# Editing an antibody against bacterial V-type ATP synthase subunit F

The target is subunit F of a bacterial V-type ATP synthase: MAVITDAETATGFRLAGVEVHEASDPQAALPHLRALVAADYGLVAVNESLLKGTEDEVSRLMRDRDLPIIIPFPAPQEHLESGEDYIARLVKEHIGFYVKLR

The starting antibody Fv, numbered sequentially along each chain, is: VH: QVHLVQSGSELKKPGASVKVSCKASGYTSTNYLIKWVRQAPGQGLEWMGWILVGLDIPAYAQGFTGRFVFSLDTSVDTAFLEISSLKTEDTGIYYCATRRYSYDDDDDDNGYVEEVWGRGTLVTVSS VL: QSVLTQPPSASGTPGQSVNISCSGSSSIIRDNDIYWYQQLPGTAPKLLIYRDSKRPSGVPDRFSGSKSDTSASLAISGLRSEDEADYYCATRPNYYGGYLFGGGTKLTVL

Predicted starting complex, target first:
């Protein structure tokens, strides 16, 4: 599991022990995403602001692939749980499918 | 080589529960999806959702968020589909499937795709 | 609710060619990859075509795929009795792993 986000939110995820890749804009995020897709990650969480205007490129990168599951998340966070707990909640509640909590 | 072995046919009454298994073998990857697909008699294929084995995260398509539960037992490399409060319209064949990518992509911008399906489990719900 | 529309049946004779159509909006057909599945009687579906026209290993080249803005087509040349099956088109309009299947076409080889 890895996270792509801006410098402002990166510290919280790193303190929680989550692998973080920093990007300042959507074009800077694409190389990180390409690398993570090639490296067989199960899940990649991306600050939604870093996906603006690159939807077609991400869809092309993900052609025929099941993984990684790419989860956009909102920023800034008013209340940040541990990084892994937050990502698990996002996956369970806010992706394009209905995720049940276990 | 990846193989998916599904449990045998089930005959149930309305209101009962059923648990279908899908045992994976030949995988070396930590992360993969097990997808579930339903096929009612005389009907087409209907995608139900998936479970991400590496993180134990299920996801359900619209219409499958109630009585349907995907789960794992990683000690025996087995995914499960449980259907509670069975209805006669739950009658059908339930498939598990997974997709694997080849990393040997010399000529194309995308690798070779391999898709493996279980043989399916017939669930019959009748009074 | 059928985003992808297929004729319910098709037929041909051994040695001939047949086309199976898959219709939808341009935002679905033109803008997304189309997959084709073969389901032989009593068996699980098998991926036949991906990325509109590419064949997985082991699929003979007499199976081919093509598309236009609002229609995809599976062509089967040199029909054999073993091609008698149900054929489904499918697409994945988002990268979360969701699939939409067409209603299926039953091919009869006479």
């Amino acid at each position: 599991m890895a996270v792509i986000t801006d410098a402002e939110t990166a510290t919280g995820f790193r303190l929680a022990g989550v692998e973080v890749h920093e990007a300042s804009d959507p074009q800077a995020a694409l190389p990180h995403l390409r690398a993570l897709v090639a490296a067989d990650y199960g899940l990649v969480a991306v600050n939604e602001s870093l996906l603006k205007g690159t939807e077609d490129e991400v869809s092309r990168l993900m052609r025929d692939r099941d993984l990684p599951i790419i989860i956009p998340f909102p920023a800034p966070q008013e209340h940040l749980e541990s990084g892994e707990d937050y990502i698990a909640r996002l996956v369970k509640e806010h992706i394009g499918f209905y995720v049940k909590l276990r | 080589q990846v193989h998916l072995v599904q449990s045998g046919s089930e005959l149930k009454k309305p209101g009962a529960s059923v648990k279908v298994s899908c045992k994976a073998s030949g995988y070396t990857s930590t992360n993969y999806l097990i997808k579930w697909v339903r096929q009612a008699p005389g009907q087409g294929l209907e995608w139900m959702g998936w479970i991400l084995v590496g993180l134990d995260i299920p996801a359900y398509a619209q219409g499958f968020t109630g009585r349907f539960v995907f789960s794992l037992d990683t000690s025996v490399d087995t995914a499960f589909l449980e259907i509670s409060s069975l209805k006669t319209e739950d009658t059908g064949i339930y498939y598990c499937a997974t997709r694997r990518y080849s990393y040997d992509d010399d000529d194309d911008d995308n690798g070779y795709v391999e898709e493996v399906w279980g043989r399916g489990t017939l669930v019959t719900v009748s009074s | 609710q059928s985003v992808l529309t297929q004729p319910p049946s098709a037929s041909g004779t051994p040695g001939q060619s047949v086309n199976i159509s898959c219709s939808g909006s341009s935002s679905i057909i033109r803008d997304n990859d189309i997959y084709w599945y073969q389901q032989l009687p009593g068996t699980a579906p098998k991926l036949l075509i991906y990325r509109d026209s590419k064949r997985p290993s082991g699929v003979p080249d007499r199976f081919s795929g093509s598309k236009s803005d609002t229609s995809a087509s599976l062509a089967i040349s040199g029909l054999r009795s073993e091609d008698e099956a149900d054929y489904y088109c499918a697409t994945r309009p988002n990268y979360y792993g969701g699939y939409l299947f067409g209603g299926g076409t039953k091919l009869t080889v006479l």

Every structure here, and every gain, loss or tie in binding, is a computational estimate rather than a measurement.

## VH L52I and N110D

What happens with L52I in CDR-H2 and N110D in CDR-H3?

Prediction: binding is essentially unchanged. VH I52 keeps leucine's contacts with target G42 and L67 and adds I69, so this greasy patch seems to accept either isomer. VH 110 makes no lasting contact before or after. The starting design remains the template, the best design so far, on which each mutant is built.

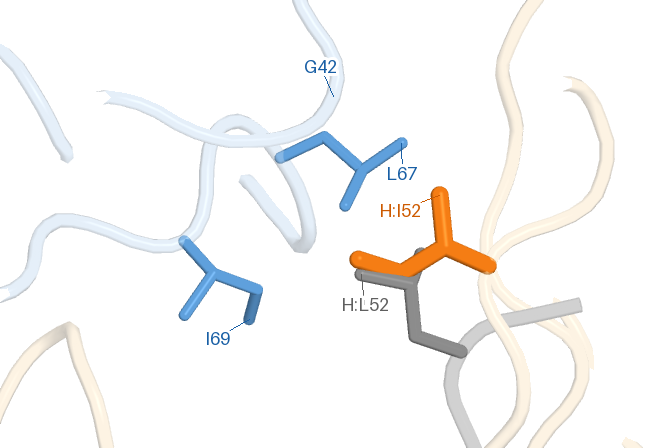
VH L52I beside target G42, L67 and I69, with the old side chain gray, the new one orange and target residues blue. The close-ups each come from a single predicted structure, whose polar contacts are dashed; a bond that most other predictions lack is treated as absent in the text.

## VH Y101S and Y103S

How does CDR-H3 fare when two tyrosines shrink to serine?

Prediction: the modelled interaction is about as strong as before. VH Y101 lies against target D64 and R65, which S101 only grazes. VH Y103 has no regular partner, and S103 just brushes R65. VH R99 also loses its hydrogen bond to the target D64 backbone. Neither ring appears essential here, and the template stays.

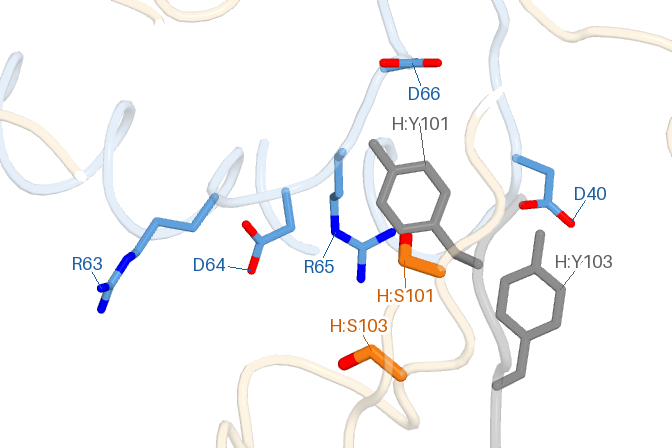
VH Y101S and Y103S near target R63, D64, R65 and D66.

## VH N110Y and V113Y, VL Y96V

What if CDR-H3 gains two tyrosines while CDR-L3 gives one up?

Prediction: no real change in affinity is expected. VH Y110 finds target L61, and VH Y113 rests on target D64 as the valine does. VL V96 trades tyrosine's contacts with target I70 and P72 for I69. Gains and losses may cancel, and no edit is kept.

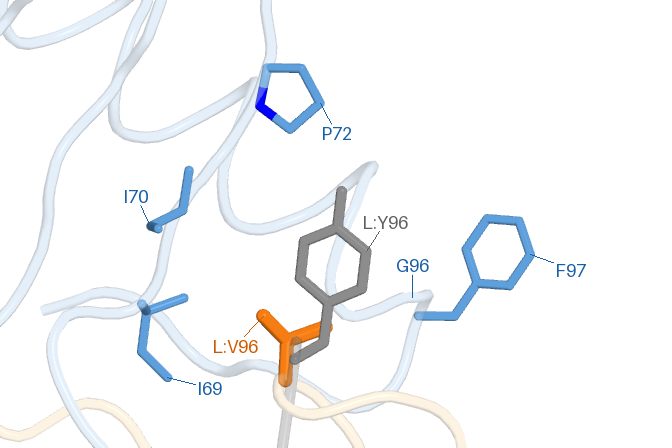
VL Y96V with target I69, I70, P72 and F97.

## VH N31Y and Y103H, VL R92D

What follows from a charge reversal in CDR-L3, joined by new rings in CDR-H1 and CDR-H3?

Prediction: binding is reduced. VL R92 hydrogen-bonds to the backbone of target M62 and R65 and forms a salt bridge with D66. Aspartate does none of this, and the antibody settles differently. VH Y31 adds target Y41 to its G42 contact, while VH H103 skims R65. The reversal is the likeliest cause, since an acid is a poor partner for backbone carbonyls and D66. The template stands.

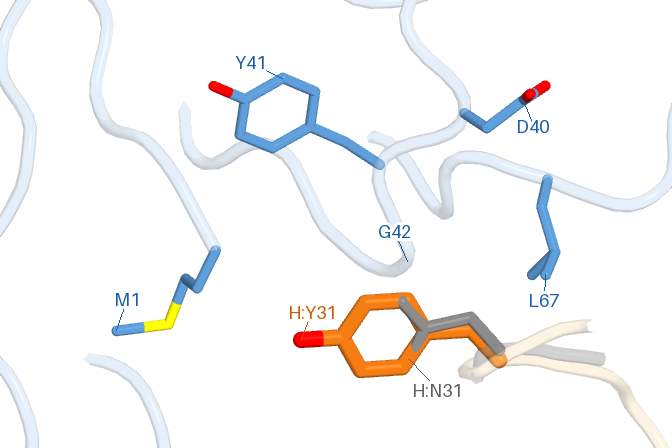
VH N31Y alongside target D40, Y41 and G42.

## VH Y32N, VL Y35W

How do asparagine in CDR-H1 and tryptophan in CDR-L1 compare with the tyrosines they replace?

Prediction: the modelled interaction gets weaker. VL Y35 hydrogen-bonds to target D64, whereas tryptophan, lacking the hydroxyl, hardly reaches it. VL R92 also loses its salt bridge to target D66. VH 32 only grazes target L67 either way, so the visible changes point to VL Y35W. Both tyrosines stay.

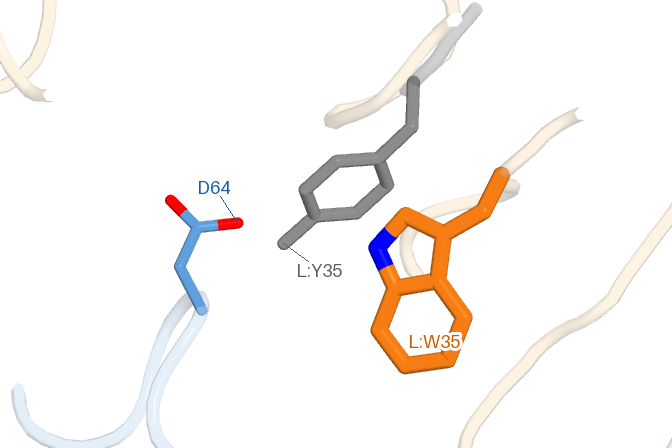
VL Y35W next to target D64.

## VH Y101V, VL Y95L

What do aliphatic side chains do at these CDR-H3 and CDR-L3 positions?

Prediction: binding holds about level. VH V101 still meets target D64 and R65. VL L95 keeps target S59 and M62 but lets go of V58 and I70, which suggests that tyrosine gains little from its extra reach. The template is unchanged.

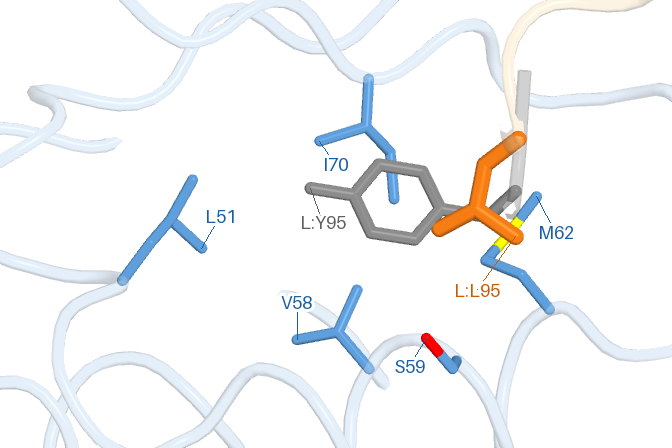
VL Y95L among target V58, S59, M62 and I70.

## VL R92K and Y95W

What about lysine and tryptophan together in CDR-L3?

Prediction: the pair is expected to enhance affinity. As the antibody repositions, VL W95 keeps target V58 and I70, leaves M62 and reaches L51 and E55. It also hydrogen-bonds to target S59 and pairs backbone to backbone with I70. The broad indole seems well suited to this space between helix and strand.

VL K92 retains only the bond to the target R65 backbone, giving up the D66 salt bridge. Tryptophan is thus the more plausible source of the gain, though it is not tested alone. This mutant becomes the template.

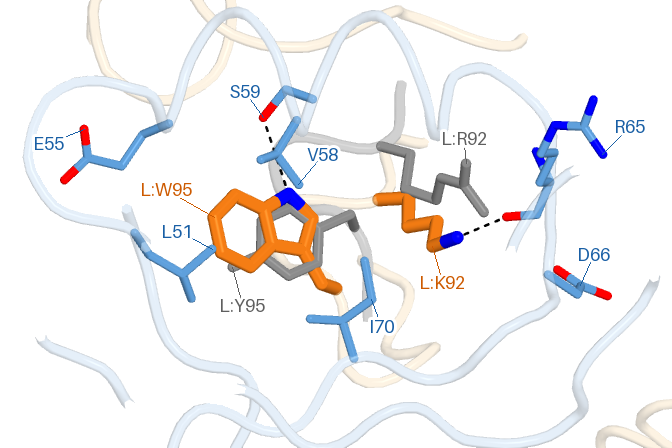
VL Y95W and R92K with target L51, E55, V58, S59, R65, D66 and I70.

## VH Y103S and E114I, VL D33E

What comes of two CDR-H3 edits plus a longer acid in CDR-L1?

Prediction: binding is improved. VH S103 drops the contact that tyrosine now makes with target R65, and VH 114 engages nothing in either form. VL E33 still touches target R63 but loses the salt bridge, while moving clear of the like-charged D64. Less repulsion might help, as might the accompanying shift in binding position, but the contacts do not really explain the gain. All three edits enter the template.

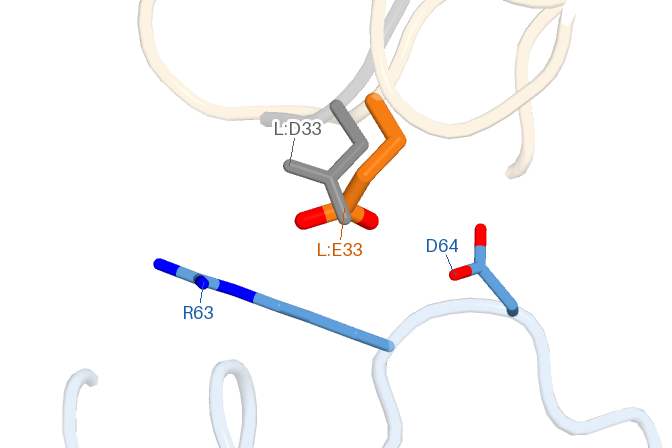
VL D33E beside target R63 and D64.

## VL W95F and G98A

How does CDR-L3 respond to a smaller ring and an added methyl group?

Prediction: affinity is expected to fall. In a shifted complex, VL F95 keeps the backbone pairing with target I70 and picks up M62, but loses E55 and the hydrogen bond to S59. Phenylalanine has no side-chain donor, which may account for part of the loss. VL A98 gives up glycine's faint touch on target F97. Neither edit is adopted.

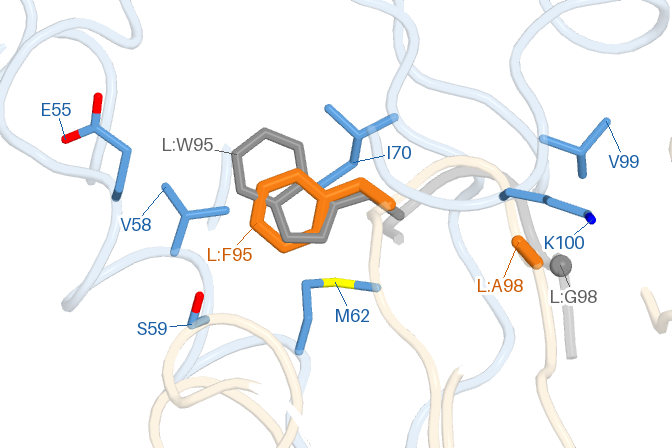
VL W95F and G98A with target E55, V58, S59, M62 and I70.

## VH Y112R, VL K92R

What happens when arginine enters CDR-H3 and returns to CDR-L3?

Prediction: the interaction is modelled as weaker. VL R92 bonds to the target R65 backbone just as lysine does, without recovering its salt bridge to D66. VH 112 has no stable partner as either residue. The antibody moves, but the contacts offer no clear cause for the drop, and the template is retained.

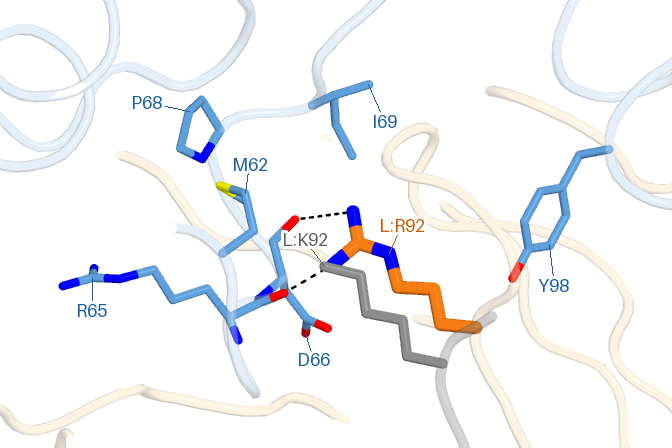
VL K92R near target M62, R65 and D66.

## VH V113Y, VL K92N

How does a bulkier CDR-H3 residue combine with a short, neutral one in CDR-L3?

Prediction: binding is sharply reduced. VL N92 loses lysine's hydrogen bond to the target R65 backbone, and the complex rearranges, parting VH Y101 from R65. VH Y113 still contacts target D64. Because V113Y appeared earlier in a neutral mutant, suspicion falls on asparagine, which may lack the reach and charge this site needs. The template stays.

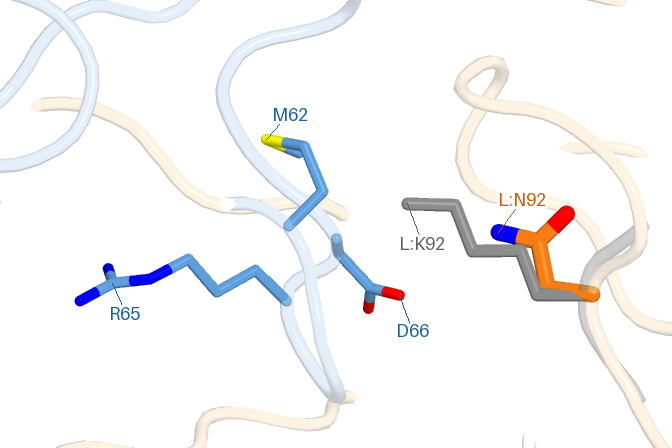
VL K92N with target M62, R65 and D66.

## VH S29K, VL G98I

What is the effect of enlarging small residues in CDR-H1 and CDR-L3?

Prediction: the modelled interaction gets stronger. VH S29 has no partner, but the long, positive lysine forms a salt bridge with target D40. VL I98 replaces a glancing touch on target F97 with hydrophobic contact at I95. VH R99 also regains its bond to the target D64 backbone. Either edit could contribute, and both join the template.

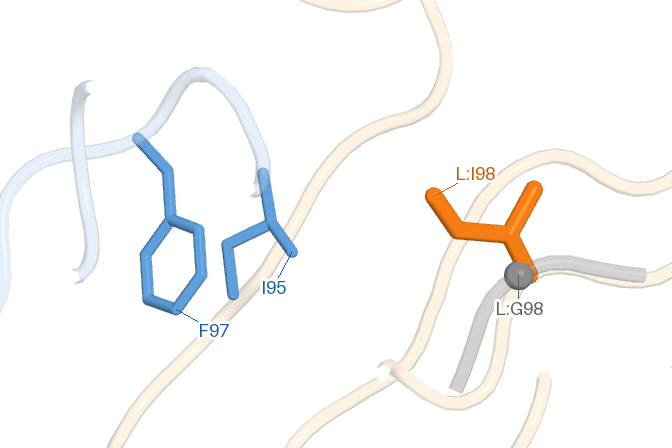
VL G98I beside target I95 and F97.

## VH L52P and D108E

What do proline in CDR-H2 and a longer acid in CDR-H3 bring?

Prediction: these edits are expected to reduce affinity. VH P52 loses leucine's hold on target G42 and L67, and VH N31 and L55 also leave G42. VH D108 forms a salt bridge with target R65 in the template, which E108 fails to keep despite its identical charge. Both losses are plausible causes, and neither edit is carried forward.

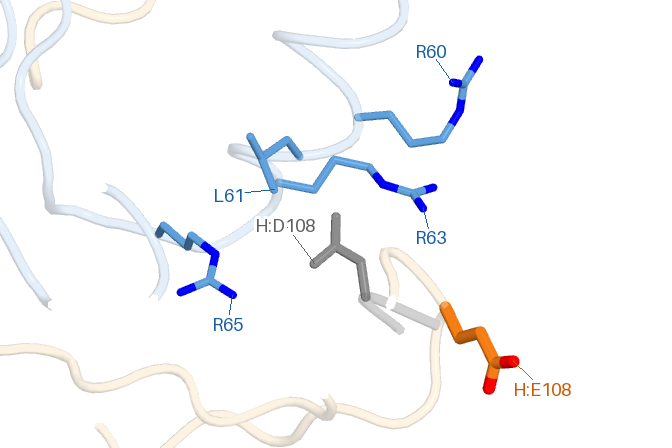
VH D108E near target R60, R63 and R65.

## VL R51T and Y96P

What if CDR-L2 takes a threonine and CDR-L3 a proline?

Prediction: binding goes down. VL Y96 now spans target I70, I71, P72, H94 and I95, and proline abandons that whole surface. VL T51 escapes the like charge of target R63 but exchanges a salt bridge with D64 for a hydrogen bond, as VL Y35 loses its own bond there. Valine at VL 96 was tolerated earlier, but it kept a target contact and replaced a less engaged tyrosine. The template holds.

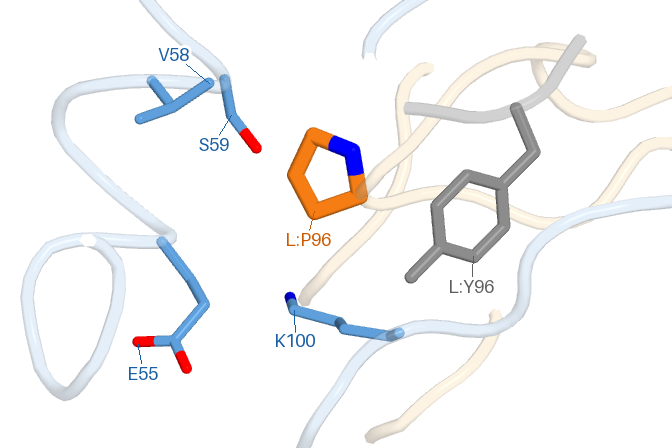
VL Y96P, with the old binder overlaid on the new pose, and target E55, V58, S59 and K100.

## VH K29S, VL W95Y and Y96F

How do two reversions fare alongside removal of a CDR-L3 hydroxyl?

Prediction: the modelled interaction weakens. VH S29 forfeits the salt bridge to target D40. VL Y95 hydrogen-bonds to target S59 and the E55 and I70 backbones, yet misses L51 and P72, which tryptophan reaches in the template. VL F96 keeps all of tyrosine's contacts and adds target Y98, so the reversions look more responsible. Nothing is kept.

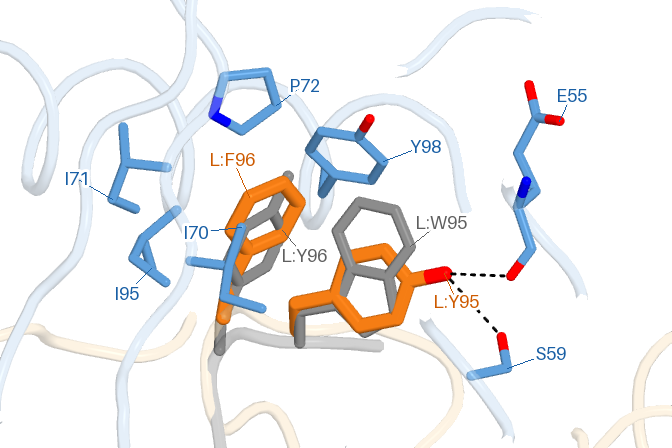
VL W95Y and Y96F with target E55, S59, I70, I71, P72, I95 and Y98.

## VH Y101K, VL W95Y

What happens when tyrosine at VL 95 comes with a lysine in CDR-H3?

Prediction: lower affinity is expected. VL Y95 keeps the bonds to target S59 and I70 but loses L51, E55 and P72, suggesting that the indole's size matters as well as its hydrogen bonding. VH K101 replaces snug contact against target D64 and R65 with a positive charge near R65, probably a repulsive arrangement. The template is unchanged.

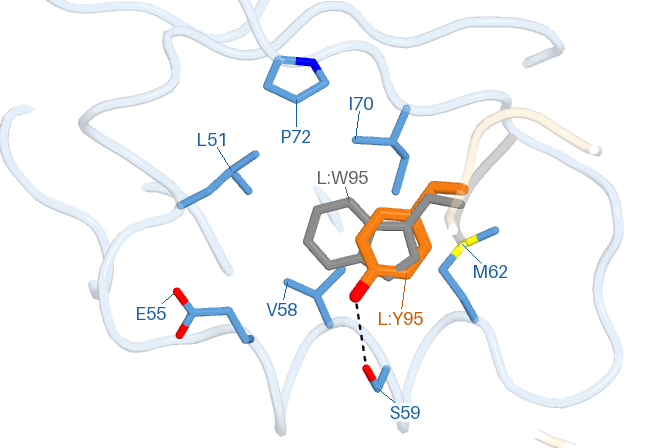
VL W95Y among target L51, E55, V58, S59, I70 and P72.

## VH Y32L and Y101S, VL E33D

What results from shortening side chains in CDR-H1, CDR-H3 and CDR-L1?

Prediction: binding is reduced. VH S101 scarcely meets target D64 and R65, and VH R99 loses its backbone bond to D64. VL D33 restores the salt bridge to target R63 while staying near D64. VH L32, like tyrosine, only brushes target L67. Since Y101S was tolerated earlier, no single cause stands out. The template stays.

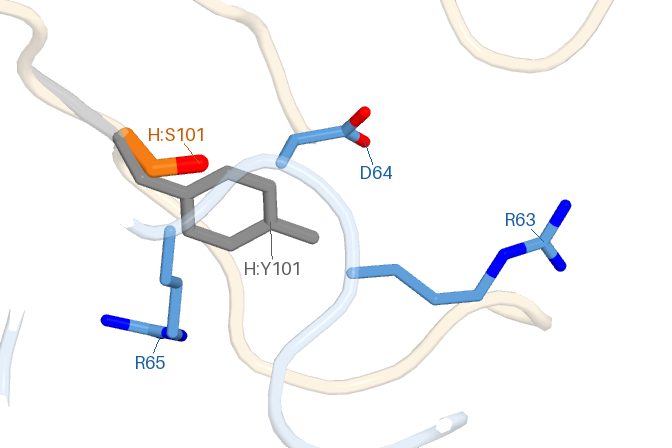
VH Y101S beside target R63, D64 and R65.

## VH L52N and R99D

What follows from a polar residue in CDR-H2 and a charge reversal in CDR-H3?

Prediction: the modelled interaction is far weaker. No reliable bound arrangement emerges, so the new contacts are unknown. In the template, VH L52 covers target G42 and L67, while VH R99 bonds to the D64 backbone and lies against D66. Asparagine likely suits the nonpolar patch poorly, and aspartate could be repelled by both acids. Neither edit is kept.

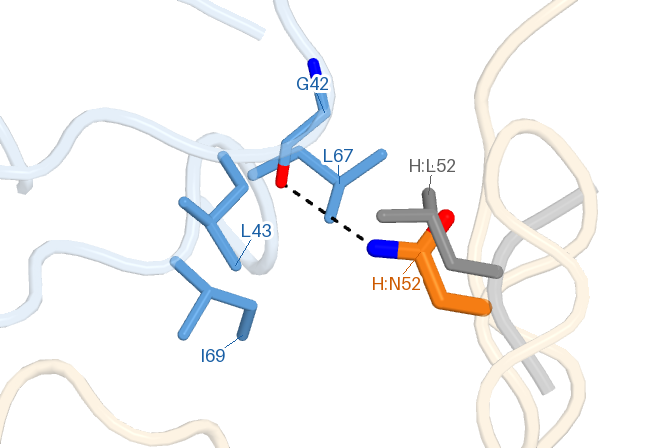
VH L52N with target G42, L43, L67 and I69.

## What this target wants

The best design carries VH S29K, Y103S and E114I with VL D33E, R92K, Y95W and G98I. It is predicted to bind far better than the start, with a confidently modelled interface.

Its sequence is: VH: QVHLVQSGSELKKPGASVKVSCKASGYTKTNYLIKWVRQAPGQGLEWMGWILVGLDIPAYAQGFTGRFVFSLDTSVDTAFLEISSLKTEDTGIYYCATRRYSSDDDDDDNGYVIEVWGRGTLVTVSS VL: QSVLTQPPSASGTPGQSVNISCSGSSSIIRDNEIYWYQQLPGTAPKLLIYRDSKRPSGVPDRFSGSKSDTSASLAISGLRSEDEADYYCATKPNWYGIYLFGGGTKLTVL

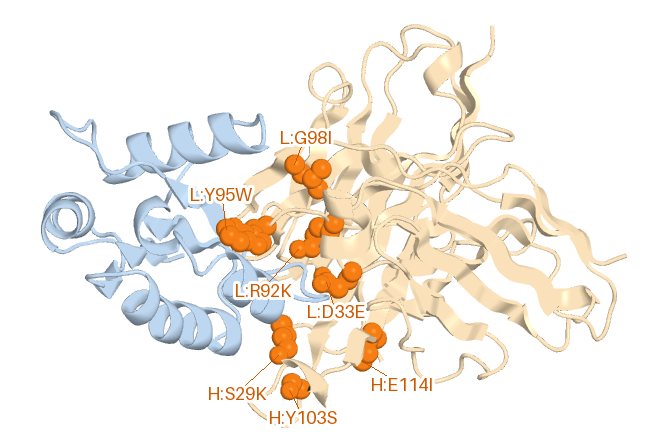
The final complex, with the target pale blue, the binder pale orange and side chains that differ from the start as orange spheres.

The predictions favor large, nonpolar side chains in CDR-L3: tryptophan at VL 95 between the target's E55–S59 helix and I70, an aromatic at VL 96 over target I70–P72 and I95, and isoleucine at VL 98 against target I95. They also favor leucine or isoleucine at VH 52, facing target G42 and L67.

Along the target's charged R63–D66 loop, the preferred partners are lysine at VL 92, arginine at VH 99, tyrosine at VL 35 and aspartate at VH 108. Lysine at VH 29 adds a salt bridge to target D40. Most of these preferences are inferred from edits made in combination.

The predictions argue against acids at VL 92 or VH 99, asparagine at VL 92 or VH 52, lysine at VH 101, proline at VH 52 or VL 96, and any smaller ring in place of VL W95.